User: The target is small ribosomal subunit protein bS6 from an unclassified Hydrogenobaculum.
Target sequence: MSSKHYRAQRMYESVVVFKPTLTEDEYNTKLNEVKDFIAKKGGNIVHEEDWGTKNLAYKISGFGHGRYHFFKIFSTNPQLPNDLDFYYKINEDVIRWLNILSKETNEEKVSQ
Starting antibody Fv, each chain numbered sequentially from its first residue: VH: QVQLQQSGPGLVKPSGTLSLTCAVSGASISSIKLLSWVRQSPGRGLEWIGGIFNGGSIHYSPSLKSRVTMSVDQPKNQFSLHLTSVTAADTAVYYCARFGPSDSYWGQGTLVTVSS VL: DIQLTQSPSSLSVSVGDRVTITCRASQAISSLVAWYQQKPGKAPKLLLYAANFLQSGVPSRFSGSGSGTDFTLTISSLQPEDFATYYCQHNGYISFFGGGTKVEIK

Backbone model:
């Protein structure tokens, strides 16, 4: 009798704010680095939005505005939000971020 | 690109104070998330001494905390190490280093010898 | 306090061998683990970051894996320039280095 293995499938929402001094080419390079990190840590980006440059309610790292990007990420890796949180925290091009769990469903994984 | 240039004396007397400075170019120190001092005794492993973490708080290795201080001179964009009451065990190559999520930059290293 | 224990402390190997070095944390840590190569008289050189990302310009024979407490560096086919000492590192409020692994010619 084969055993069943369960991994929770989770939807995360990630908002990242980049410093506004990046050129468009630099921004795209840094954004792609974030996407590569998400993918290698077991995240599947199912939706994203470029929210553009927005004013901040208060200065962060001397900036009064920042460039916002939004991800919806499917993953069965429960460590993804912690790894991504720390990645943003030590990333000098990132001035603000928020990662939240928005949905959790269980996905049955059948062993062969 | 961040560059780190170290300066300070390479010879210190026992019981004295080891003092080193890391001059940062290519970025303001206030924008750097992880900036540290690391040392390596001859033929030995790397030892983290302390550093600045995220927004300017300074943290020290528990084993050295009683003897070490670090400071930032923001106008000069410099990061300094002071280690007091030195002995021969403090003889090492000292590095300042910036650690990022996908890269690291190291100063050139400074051999400090503790000798009479 | 978190400790990183590398094993083995040294290896005697031949060109072409597969090399595996492990780094074990005393408690679960984030996957922001770096691997460095150091040759005598030089500052450490970053090989891998975030456990499994290859730094630009580093040959693809180097790879990394792991999460939680167990991390590995693998060299799929050792080359003459790969004889060096290797260190793992985890960065946080307090940064930690492993004790190092010296890879020597047999």
């Amino acid at each position: 009798m084969s055993s069943k293995h369960y991994r929770a499938q989770r939807m995360y929402e990630s908002v990242v704010v980049f410093k506004p001094t990046l050129t468009e080419d630099e921004y795209n390079t840094k954004l792609n680095e974030v996407k590569d990190f998400i993918a290698k840590k077991g995240g599947n980006i199912v939706h994203e939005e470029d929210w553009g440059t927005k004013n901040l309610a208060y200065k962060i790292s001397g900036f009064g505005h920042g460039r916002y990007h939004f991800f919806k990420i499917f993953s069965t890796n429960p460590q993804l939000p912690n790894d991504l949180d720390f990645y943003y925290k030590i990333n000098e091009d990132v001035i603000r971020w928020l990662n939240i769990l928005s949905k959790e469903t269980n996905e049955e994984k059948v062993s062969q | 690109q961040v560059q780190l240039q170290q300066s300070g004396p390479g010879l210190v007397k026992p019981s004295g104070t080891l003092s080193l400075t890391c001059a940062v170019s290519g970025a303001s120190i206030s924008s750097i998330k992880l900036l540290s001092w690391v040392r390596q005794s001859p033929g030995r492993g790397l030892e983290w001494i302390g550093g600045i973490f995220n927004g300017g708080s300074i943290h020290y290795s528990p084993s050295l905390k009683s003897r070490v201080t670090m400071s930032v001179d923001q106008p000069k964009n410099q990061f300094s190490l002071h280690l007091t009451s030195v002995t021969a065990a403090d003889t090492a190559v000292y590095y300042c280093a910036r650690f990022g999520p996908s890269d690291s930059y190291w100063g050139q290293g400074t051999l400090v010898t503790v000798s009479s | 306090d978190i400790q990183l224990t590398q094993s083995p402390s040294s290896l005697s190997v031949s060109v072409g061998d597969r090399v595996t070095i492990t780094c074990r944390a005393s408690q679960a840590i984030s996957s922001l683990v770096a691997w460095y190569q150091q040759k005598p008289g030089k500052a450490p050189k970053l090989l891998l970051y975030a456990a499994n990302f290859l730094q630009s310009g580093v040959p693809s024979r180097f790879s990394g894996s792991g999460s939680g407490t167990d991390f590995t560096l693998t060299i799929s086919s050792l080359q003459p320039e790969d004889f060096a000492t290797y260190y793992c590192q985890h960065n946080g409020y307090i940064s930690f280095f492993g004790g190092g692994t010296k890879v020597e010619i047999k």
Every structure and binding outcome discussed here is computed: a model's prediction, not a laboratory measurement. The first design changes one residue in CDR-H1, heavy-chain p.Ile32Thr. How does it do?

Model: Heavy-chain p.Ile32Thr ranks far lower than the starting design, so the start remains the running best. Before the mutation, heavy-chain Ile32 makes only light contact with the target's Glu92. With Thr32 the model gives no placement it can trust, so the new contacts can't be read. Thr is close to Ile in shape but swaps part of its greasy surface for a hydroxyl, and that added polarity may be what this spot tolerates poorly. So light a contact doesn't by itself account for so large a drop.

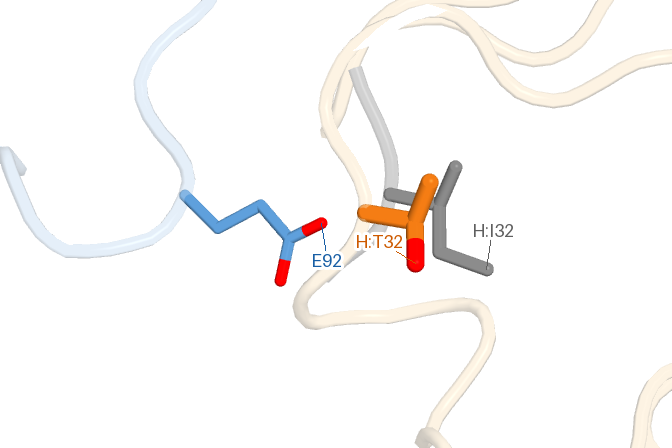
Heavy-chain p.Ile32Thr, with the old side chain in gray, the new one in orange and the target's Glu92 in blue. The close-ups each come from a single predicted structure, whose polar contacts are dashed; the text goes by what most predictions agree on, which may be fewer bonds.

User: What about a design with two neighbouring CDR-H1 mutations, heavy-chain p.Ile32Leu + p.Lys33Arg?

Model: The pair p.Ile32Leu + p.Lys33Arg is predicted to impair binding, and neither mutation is kept. The contacts look richer, if anything. Leu32 lies more fully against the target's Glu92 than Ile32 did. Lys33 rests on Ile90, Asn91 and Glu92 and hydrogen-bonds to Glu92 through its own backbone; Arg33 keeps all of that, and its side chain adds hydrogen bonds to the backbone of Lys89, Asn91 and Val94. The listed contacts therefore don't explain the result. One possibility is that the bulkier Arg fits at a cost the contacts don't show, but the two mutations come together and can't be separated.

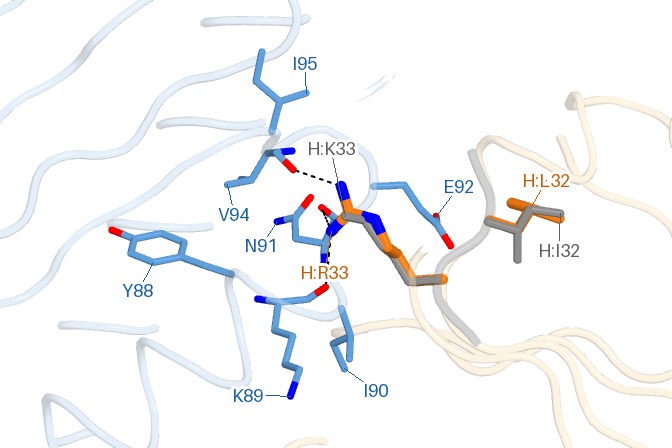
Heavy-chain p.Ile32Leu + p.Lys33Arg beside target residues Tyr88, Lys89, Ile90, Asn91, Glu92, Val94 and Ile95.

User: Now the light chain. What does p.Asn91Leu in CDR-L3 do?

Model: Light-chain p.Asn91Leu ranks higher and becomes the running best. The local change is small: Asn91 grazes the target's Phe86, while Leu91 grazes both Phe86 and Ile90. Nearby, light-chain Ser31 now also rests against Lys41. A likely reason is that a nonpolar side chain suits these two nonpolar neighbours better than a polar amide does, though with contacts this slight the inference is a modest one.

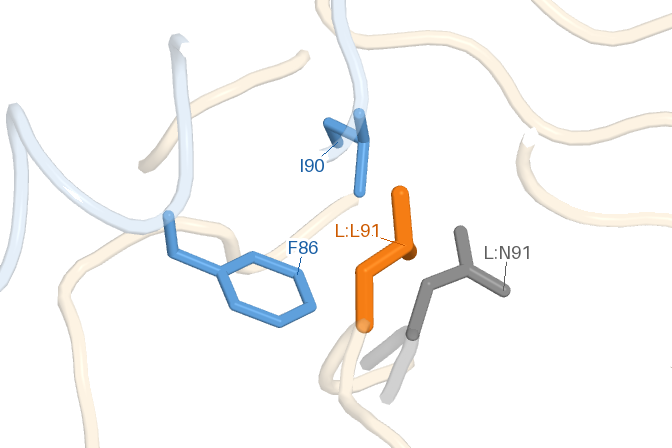
Light-chain p.Asn91Leu near the target's Phe86 and Ile90.

User: Keeping Leu91, what happens two residues along with light-chain p.Tyr93Asp?

Model: Light-chain p.Tyr93Asp is predicted to improve binding, and it joins Leu91 in the running best. Tyr93 lies against the target's Phe86 and hydrogen-bonds to Lys89. Asp93 gives up the aromatic contact and forms a modelled salt bridge with Lys89 instead. The probable reason is charge: an acidic side chain answers the positive Lys89 in a way a neutral Tyr can't. Other contacts shift too, with the heavy-chain Lys33 side chain gaining a hydrogen bond to the backbone of Val94 and light-chain Leu32 losing its contact with Ile90.

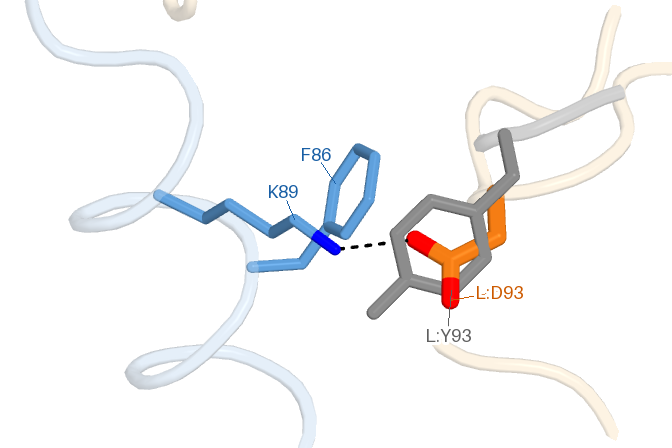
Light-chain p.Tyr93Asp near the target's Phe86 and Lys89.

User: Next, one mutation in each chain: heavy-chain p.Ile32Val + light-chain p.Ser30Gly. Where does that design land?

Model: Heavy-chain p.Ile32Val + light-chain p.Ser30Gly ranks about level with the running best, which stays as it is. Val32 touches the target's Glu92 more lightly than Ile32 does. In CDR-L1, Ser30 only brushes Asp83, and Gly30 brushes Asp83 and Gln79. Around them, light-chain Ser31 gains a hydrogen bond to Lys41, Phe53 reaches Lys41, and Leu32 trades Asp83 for Phe37. Val is nonpolar like Ile, which may be why it is tolerated where Thr, of similar shape, is not. Still, a gain from one mutation could be hiding a loss from the other.

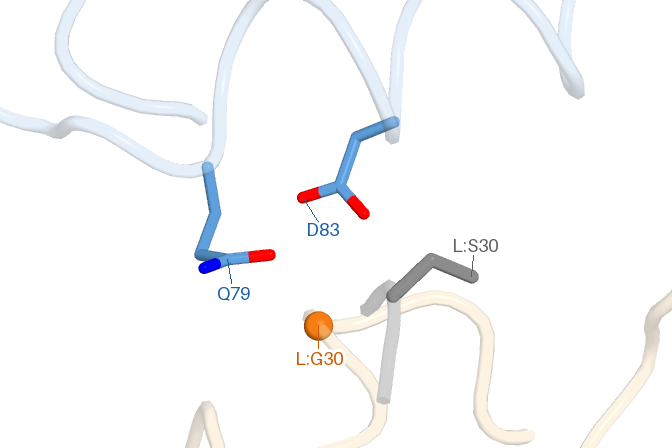
Light-chain p.Ser30Gly near the target's Gln79 and Asp83.

User: Back to heavy-chain position 33, this time with a CDR-H3 change: p.Lys33Glu + p.Gly100Ile?

Model: Predicted binding is far weaker with heavy-chain p.Lys33Glu + p.Gly100Ile, and the running best is unchanged. Lys33 had been well engaged, resting on the target's Ile90, Asn91 and Glu92, with a backbone hydrogen bond to Glu92 and a side-chain one to the backbone of Val94. Gly100 only grazes Ile90. The model offers no reliable placement for the new residues. Glu33 would bring a negative charge close to Glu92, and that repulsion is a plausible cause, but the added bulk of Ile100 could matter as well, and this design doesn't tell them apart.

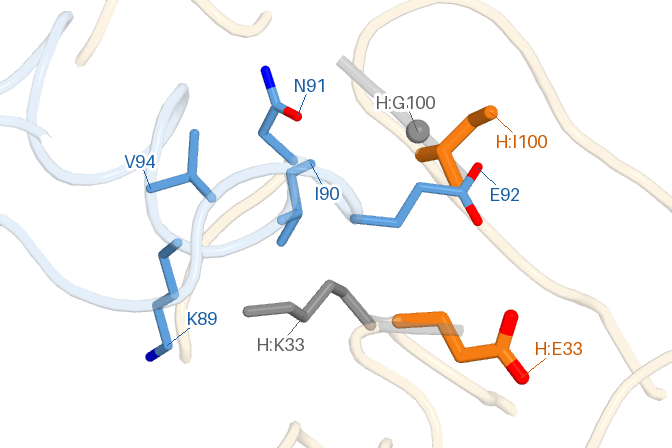
Heavy-chain p.Lys33Glu + p.Gly100Ile near the target's Lys89, Ile90, Asn91, Glu92 and Val94.

User: And two light-chain mutations together, p.Ser31Tyr in CDR-L1 + p.Asp93Asn in CDR-L3?

Model: Light-chain p.Ser31Tyr + p.Asp93Asn ranks lower, so Ser31 and Asp93 stay. Ser31 makes two hydrogen bonds to the target's Asp83, one from its backbone and one from its side chain, and also touches Lys41. Tyr31 loses all of these and lies on Phe86. Asn93 still hydrogen-bonds to Lys89, but the salt bridge is gone. Light-chain Asn52 also loses its contacts with Lys40. The likeliest reading is that lost polar and charged pairings outweigh the new aromatic contact, without showing which mutation costs more.

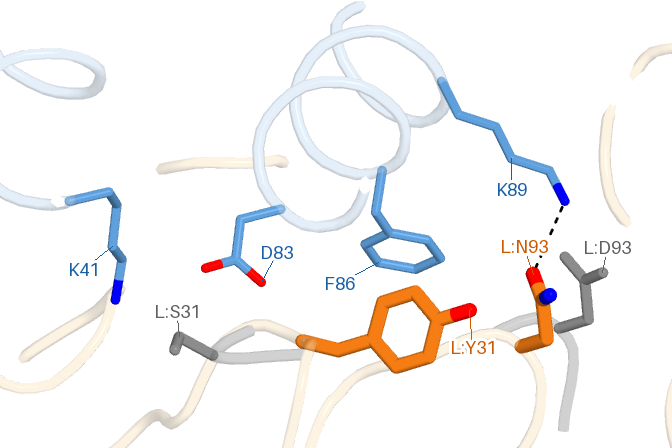
Light-chain p.Ser31Tyr + p.Asp93Asn near the target's Lys41, Asp83, Phe86 and Lys89.

User: What if the same two positions become p.Ser31Gly + p.Asp93Phe?

Model: Light-chain p.Ser31Gly + p.Asp93Phe is predicted to impair binding badly, and it is not carried forward. Gly31 keeps the backbone hydrogen bond to the target's Asp83 but, having no side chain, loses the other one and the contact with Lys41. Phe93 merely skims Phe86, where Asp93 had paired with Lys89. Further off, heavy-chain Phe53 loses Phe86 and light-chain Asn52 loses Lys40. Losing the negative charge opposite Lys89 probably contributes, though the two mutations again arrive together.

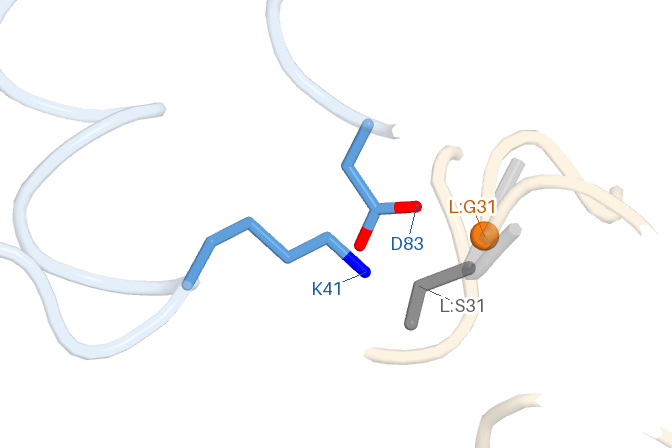
Light-chain p.Ser31Gly near the target's Lys41 and Asp83.

User: Heavy-chain p.Ser102Lys, in CDR-H3, puts a charge at a new position. What does the model say?

Model: Heavy-chain p.Ser102Lys makes no real difference to the ranking, and the running best keeps Ser102. Ser102 has no steady contact with the target. Lys102 reaches the target's Glu33 and forms a modelled salt bridge with it, as opposite charges can. Why that brings no predicted gain isn't clear from the contacts. It does show that an extra salt bridge in the model needn't mean stronger predicted binding.

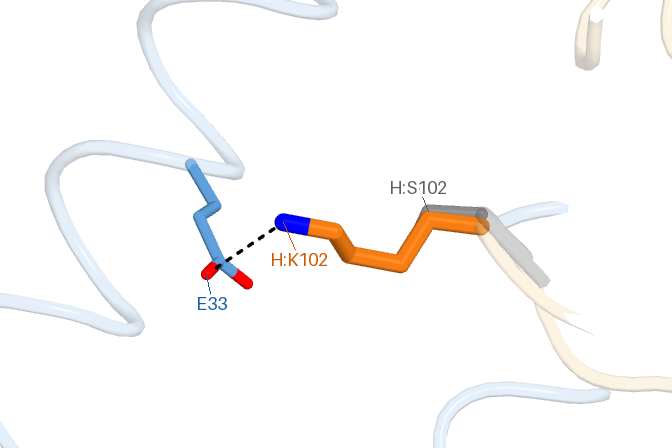
Heavy-chain p.Ser102Lys near the target's Glu33.

User: Then heavy-chain p.Lys33Gln + light-chain p.Phe53Arg, in CDR-H1 and CDR-L2?

Model: Heavy-chain p.Lys33Gln + light-chain p.Phe53Arg ranks far lower, and both original residues stay. Lys33 has the contacts with the target's Ile90, Asn91, Glu92 and Val94 already described, while light-chain Phe53 sits against Asp36, Phe37 and Lys40. Neither replacement gets a dependable position in the model. Gln33 is polar but uncharged, so it can't offset the negative Glu92 as Lys might. That may be part of the loss, but the share due to Arg53 is unknown.

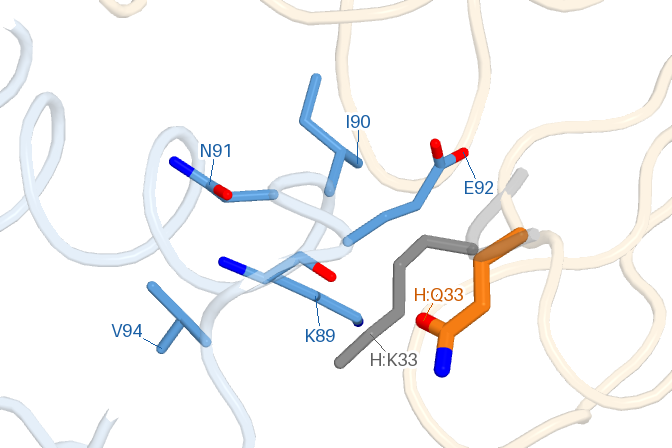
Heavy-chain p.Lys33Gln, laid onto the earlier design's pose, near the target's Lys89, Ile90, Asn91, Glu92 and Val94.

User: Another cross-chain design: heavy-chain p.Phe53Trp in CDR-H2 + light-chain p.Ser30His in CDR-L1?

Model: Predicted binding is stronger with heavy-chain p.Phe53Trp + light-chain p.Ser30His, and both mutations enter the running best. Phe53 covers the target's Phe86 and Lys89; Trp53 covers those and Ile90. Ser30 only brushes Asp83, whereas His30 lies against Asn82, Asp83 and Phe86. Heavy-chain Lys33 also gains side-chain hydrogen bonds to the backbone of Lys89 and Asn91, and light-chain Leu32 reaches Phe37. Larger aromatic side chains covering more of the target is the likely theme, but the gain belongs to the pair, since neither mutation is tried alone.

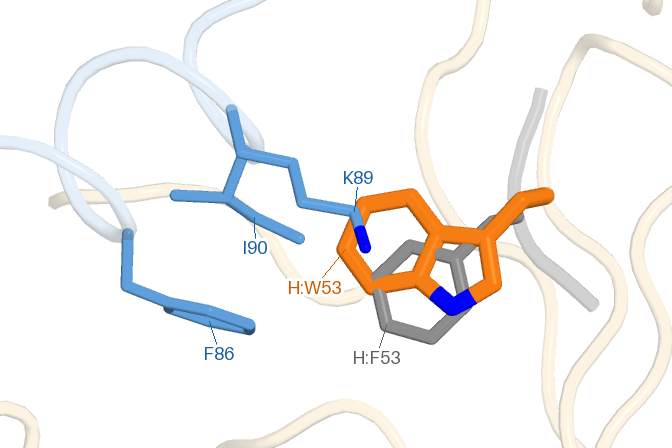
Heavy-chain p.Phe53Trp near the target's Phe86, Lys89 and Ile90.

User: With those in place, how does light-chain p.Asn52Ser in CDR-L2 fare?

Model: Light-chain p.Asn52Ser ranks about the same, so Asn52 is retained. That is notable given what disappears. Asn52 rests on the target's Lys40, hydrogen-bonds to it through its backbone, and makes another hydrogen bond to Lys41; Ser52 just touches the two lysines. The inference is that these polar contacts add little to predicted binding, perhaps because the shorter Ser is also easily accommodated there.

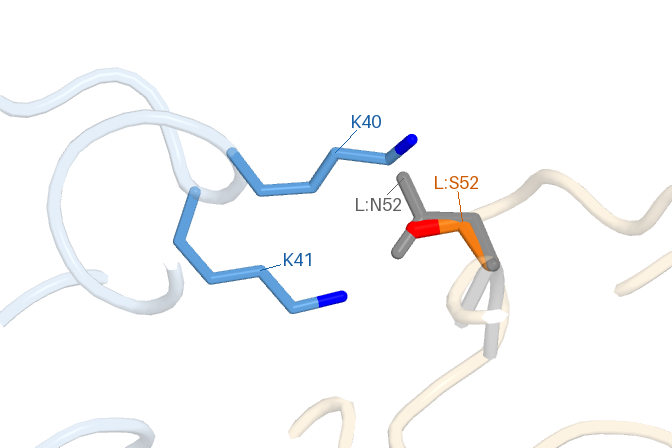
Light-chain p.Asn52Ser near the target's Lys40 and Lys41.

User: What about light-chain p.Leu32Gly + p.Asn52Pro?

Model: Light-chain p.Leu32Gly + p.Asn52Pro ranks lower, and the running best stands. Leu32 sits against the target's Phe37, Asp83 and Phe86, while Gly32 has no steady contact. Pro52 grazes Lys41 only. The surroundings shift as well: His30 picks up Gln79 but leaves Phe86, and Ser31 loses both hydrogen bonds to Asp83. Since Ser at position 52 is tolerated, the missing nonpolar side chain at 32 is the stronger suspect. Pro is not Ser, however, so the cause isn't isolated.

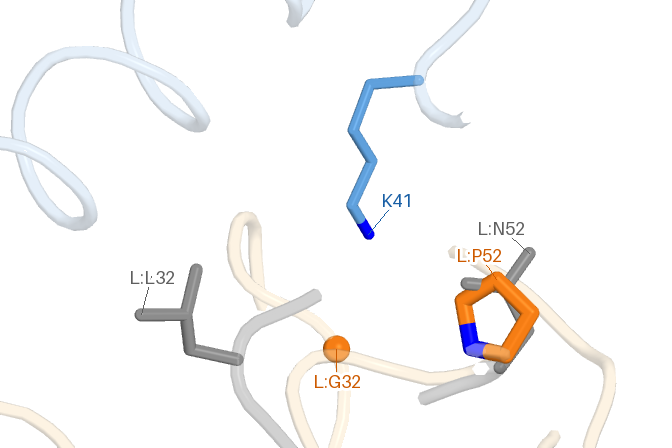
Light-chain p.Leu32Gly + p.Asn52Pro near the target's Lys41, with the old binder laid onto the new pose.

User: Light-chain position 31 on its own, then: p.Ser31Lys?

Model: Light-chain p.Ser31Lys ranks far lower, and this time no other mutation shares the blame. A positive charge near the target's Asp83 might sound attractive, yet the model shows no such pairing. Lys31 lies on Phe86, and both of Ser31's hydrogen bonds to Asp83 vanish. Leu91 gains Ile90, but heavy-chain Ile32 loses Glu92, Leu32 loses Asp83 and Asn52 loses its packing against Lys40. Lys is much larger than Ser, so it probably can't occupy the same small polar niche. Ser31 stays.

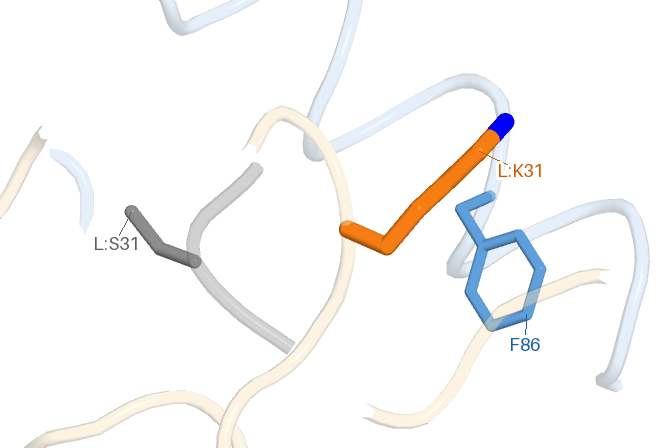
Light-chain p.Ser31Lys near the target's Phe86, with the old binder laid onto the new pose.

User: And a smaller, neutral change there, light-chain p.Ser31Asn?

Model: Light-chain p.Ser31Asn is also predicted to impair binding, and Ser31 is kept. Asn31 holds on to the backbone hydrogen bond with the target's Asp83 and touches both Asp83 and Lys41, but the side-chain hydrogen bond to Asp83 is missing. That loss is the likely reason, as it is common to every replacement modelled at this position.

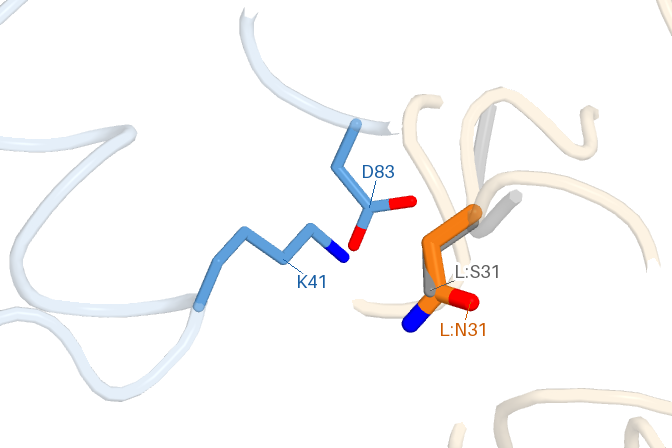
Light-chain p.Ser31Asn near the target's Lys41 and Asp83.

User: So which design comes out on top?

Model: The best design carries heavy-chain p.Phe53Trp and light-chain p.Ser30His + p.Asn91Leu + p.Tyr93Asp. It ranks far higher than the starting design, and the model is confident of its interface.
Final sequences: VH: QVQLQQSGPGLVKPSGTLSLTCAVSGASISSIKLLSWVRQSPGRGLEWIGGIWNGGSIHYSPSLKSRVTMSVDQPKNQFSLHLTSVTAADTAVYYCARFGPSDSYWGQGTLVTVSS VL: DIQLTQSPSSLSVSVGDRVTITCRASQAIHSLVAWYQQKPGKAPKLLLYAANFLQSGVPSRFSGSGSGTDFTLTISSLQPEDFATYYCQHLGDISFFGGGTKVEIK

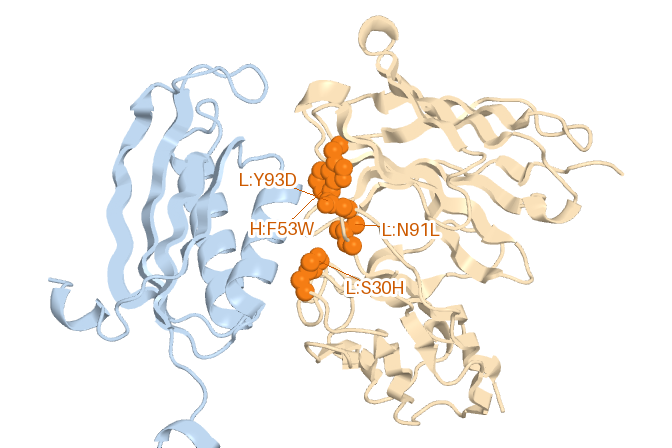
The whole final complex, with the target in pale blue, the binder in pale orange and the side chains that differ from the start as orange spheres.

User: What, then, does this target want from a binder?

Model: The predictions favor a binder that combines nonpolar cover with a few well-placed polar or charged partners. The nonpolar cover centres on the target's Phe37, Phe86 and Ile90. Light-chain Leu91 is predicted to help on its own, and a broad aromatic at heavy-chain 53 goes with a gain, though one shared with His30. Light-chain Leu32 and Phe53 look worth keeping, but their replacements were only modelled alongside other mutations. Heavy-chain 32 favors a nonpolar side chain: Thr alone is far worse, Val is tolerated in a pair, and Leu is unresolved.

Charge matters at the target's Lys89, where an acidic light-chain 93 is favored over Tyr; Asn and Phe there both appear in lower-ranked pairs. Near Glu92, heavy-chain Lys33 is the safest choice, since designs with Arg, Glu or Gln all rank lower, each with a second mutation. Heavy-chain Arg98 forms a modelled salt bridge with Glu92 but is never varied, so its importance is untested.

The clearest warning concerns light-chain 31, facing Asp83. It favors the small, hydrogen-bonding Ser; Lys and Asn each rank lower alone, and Tyr and Gly do so in pairs. By contrast, light-chain 52 accepts Ser despite lost contacts, and heavy-chain 102 gains nothing from a new salt bridge. Counting contacts is therefore a poor guide here; the predictions reward matching the right side chain to the right patch.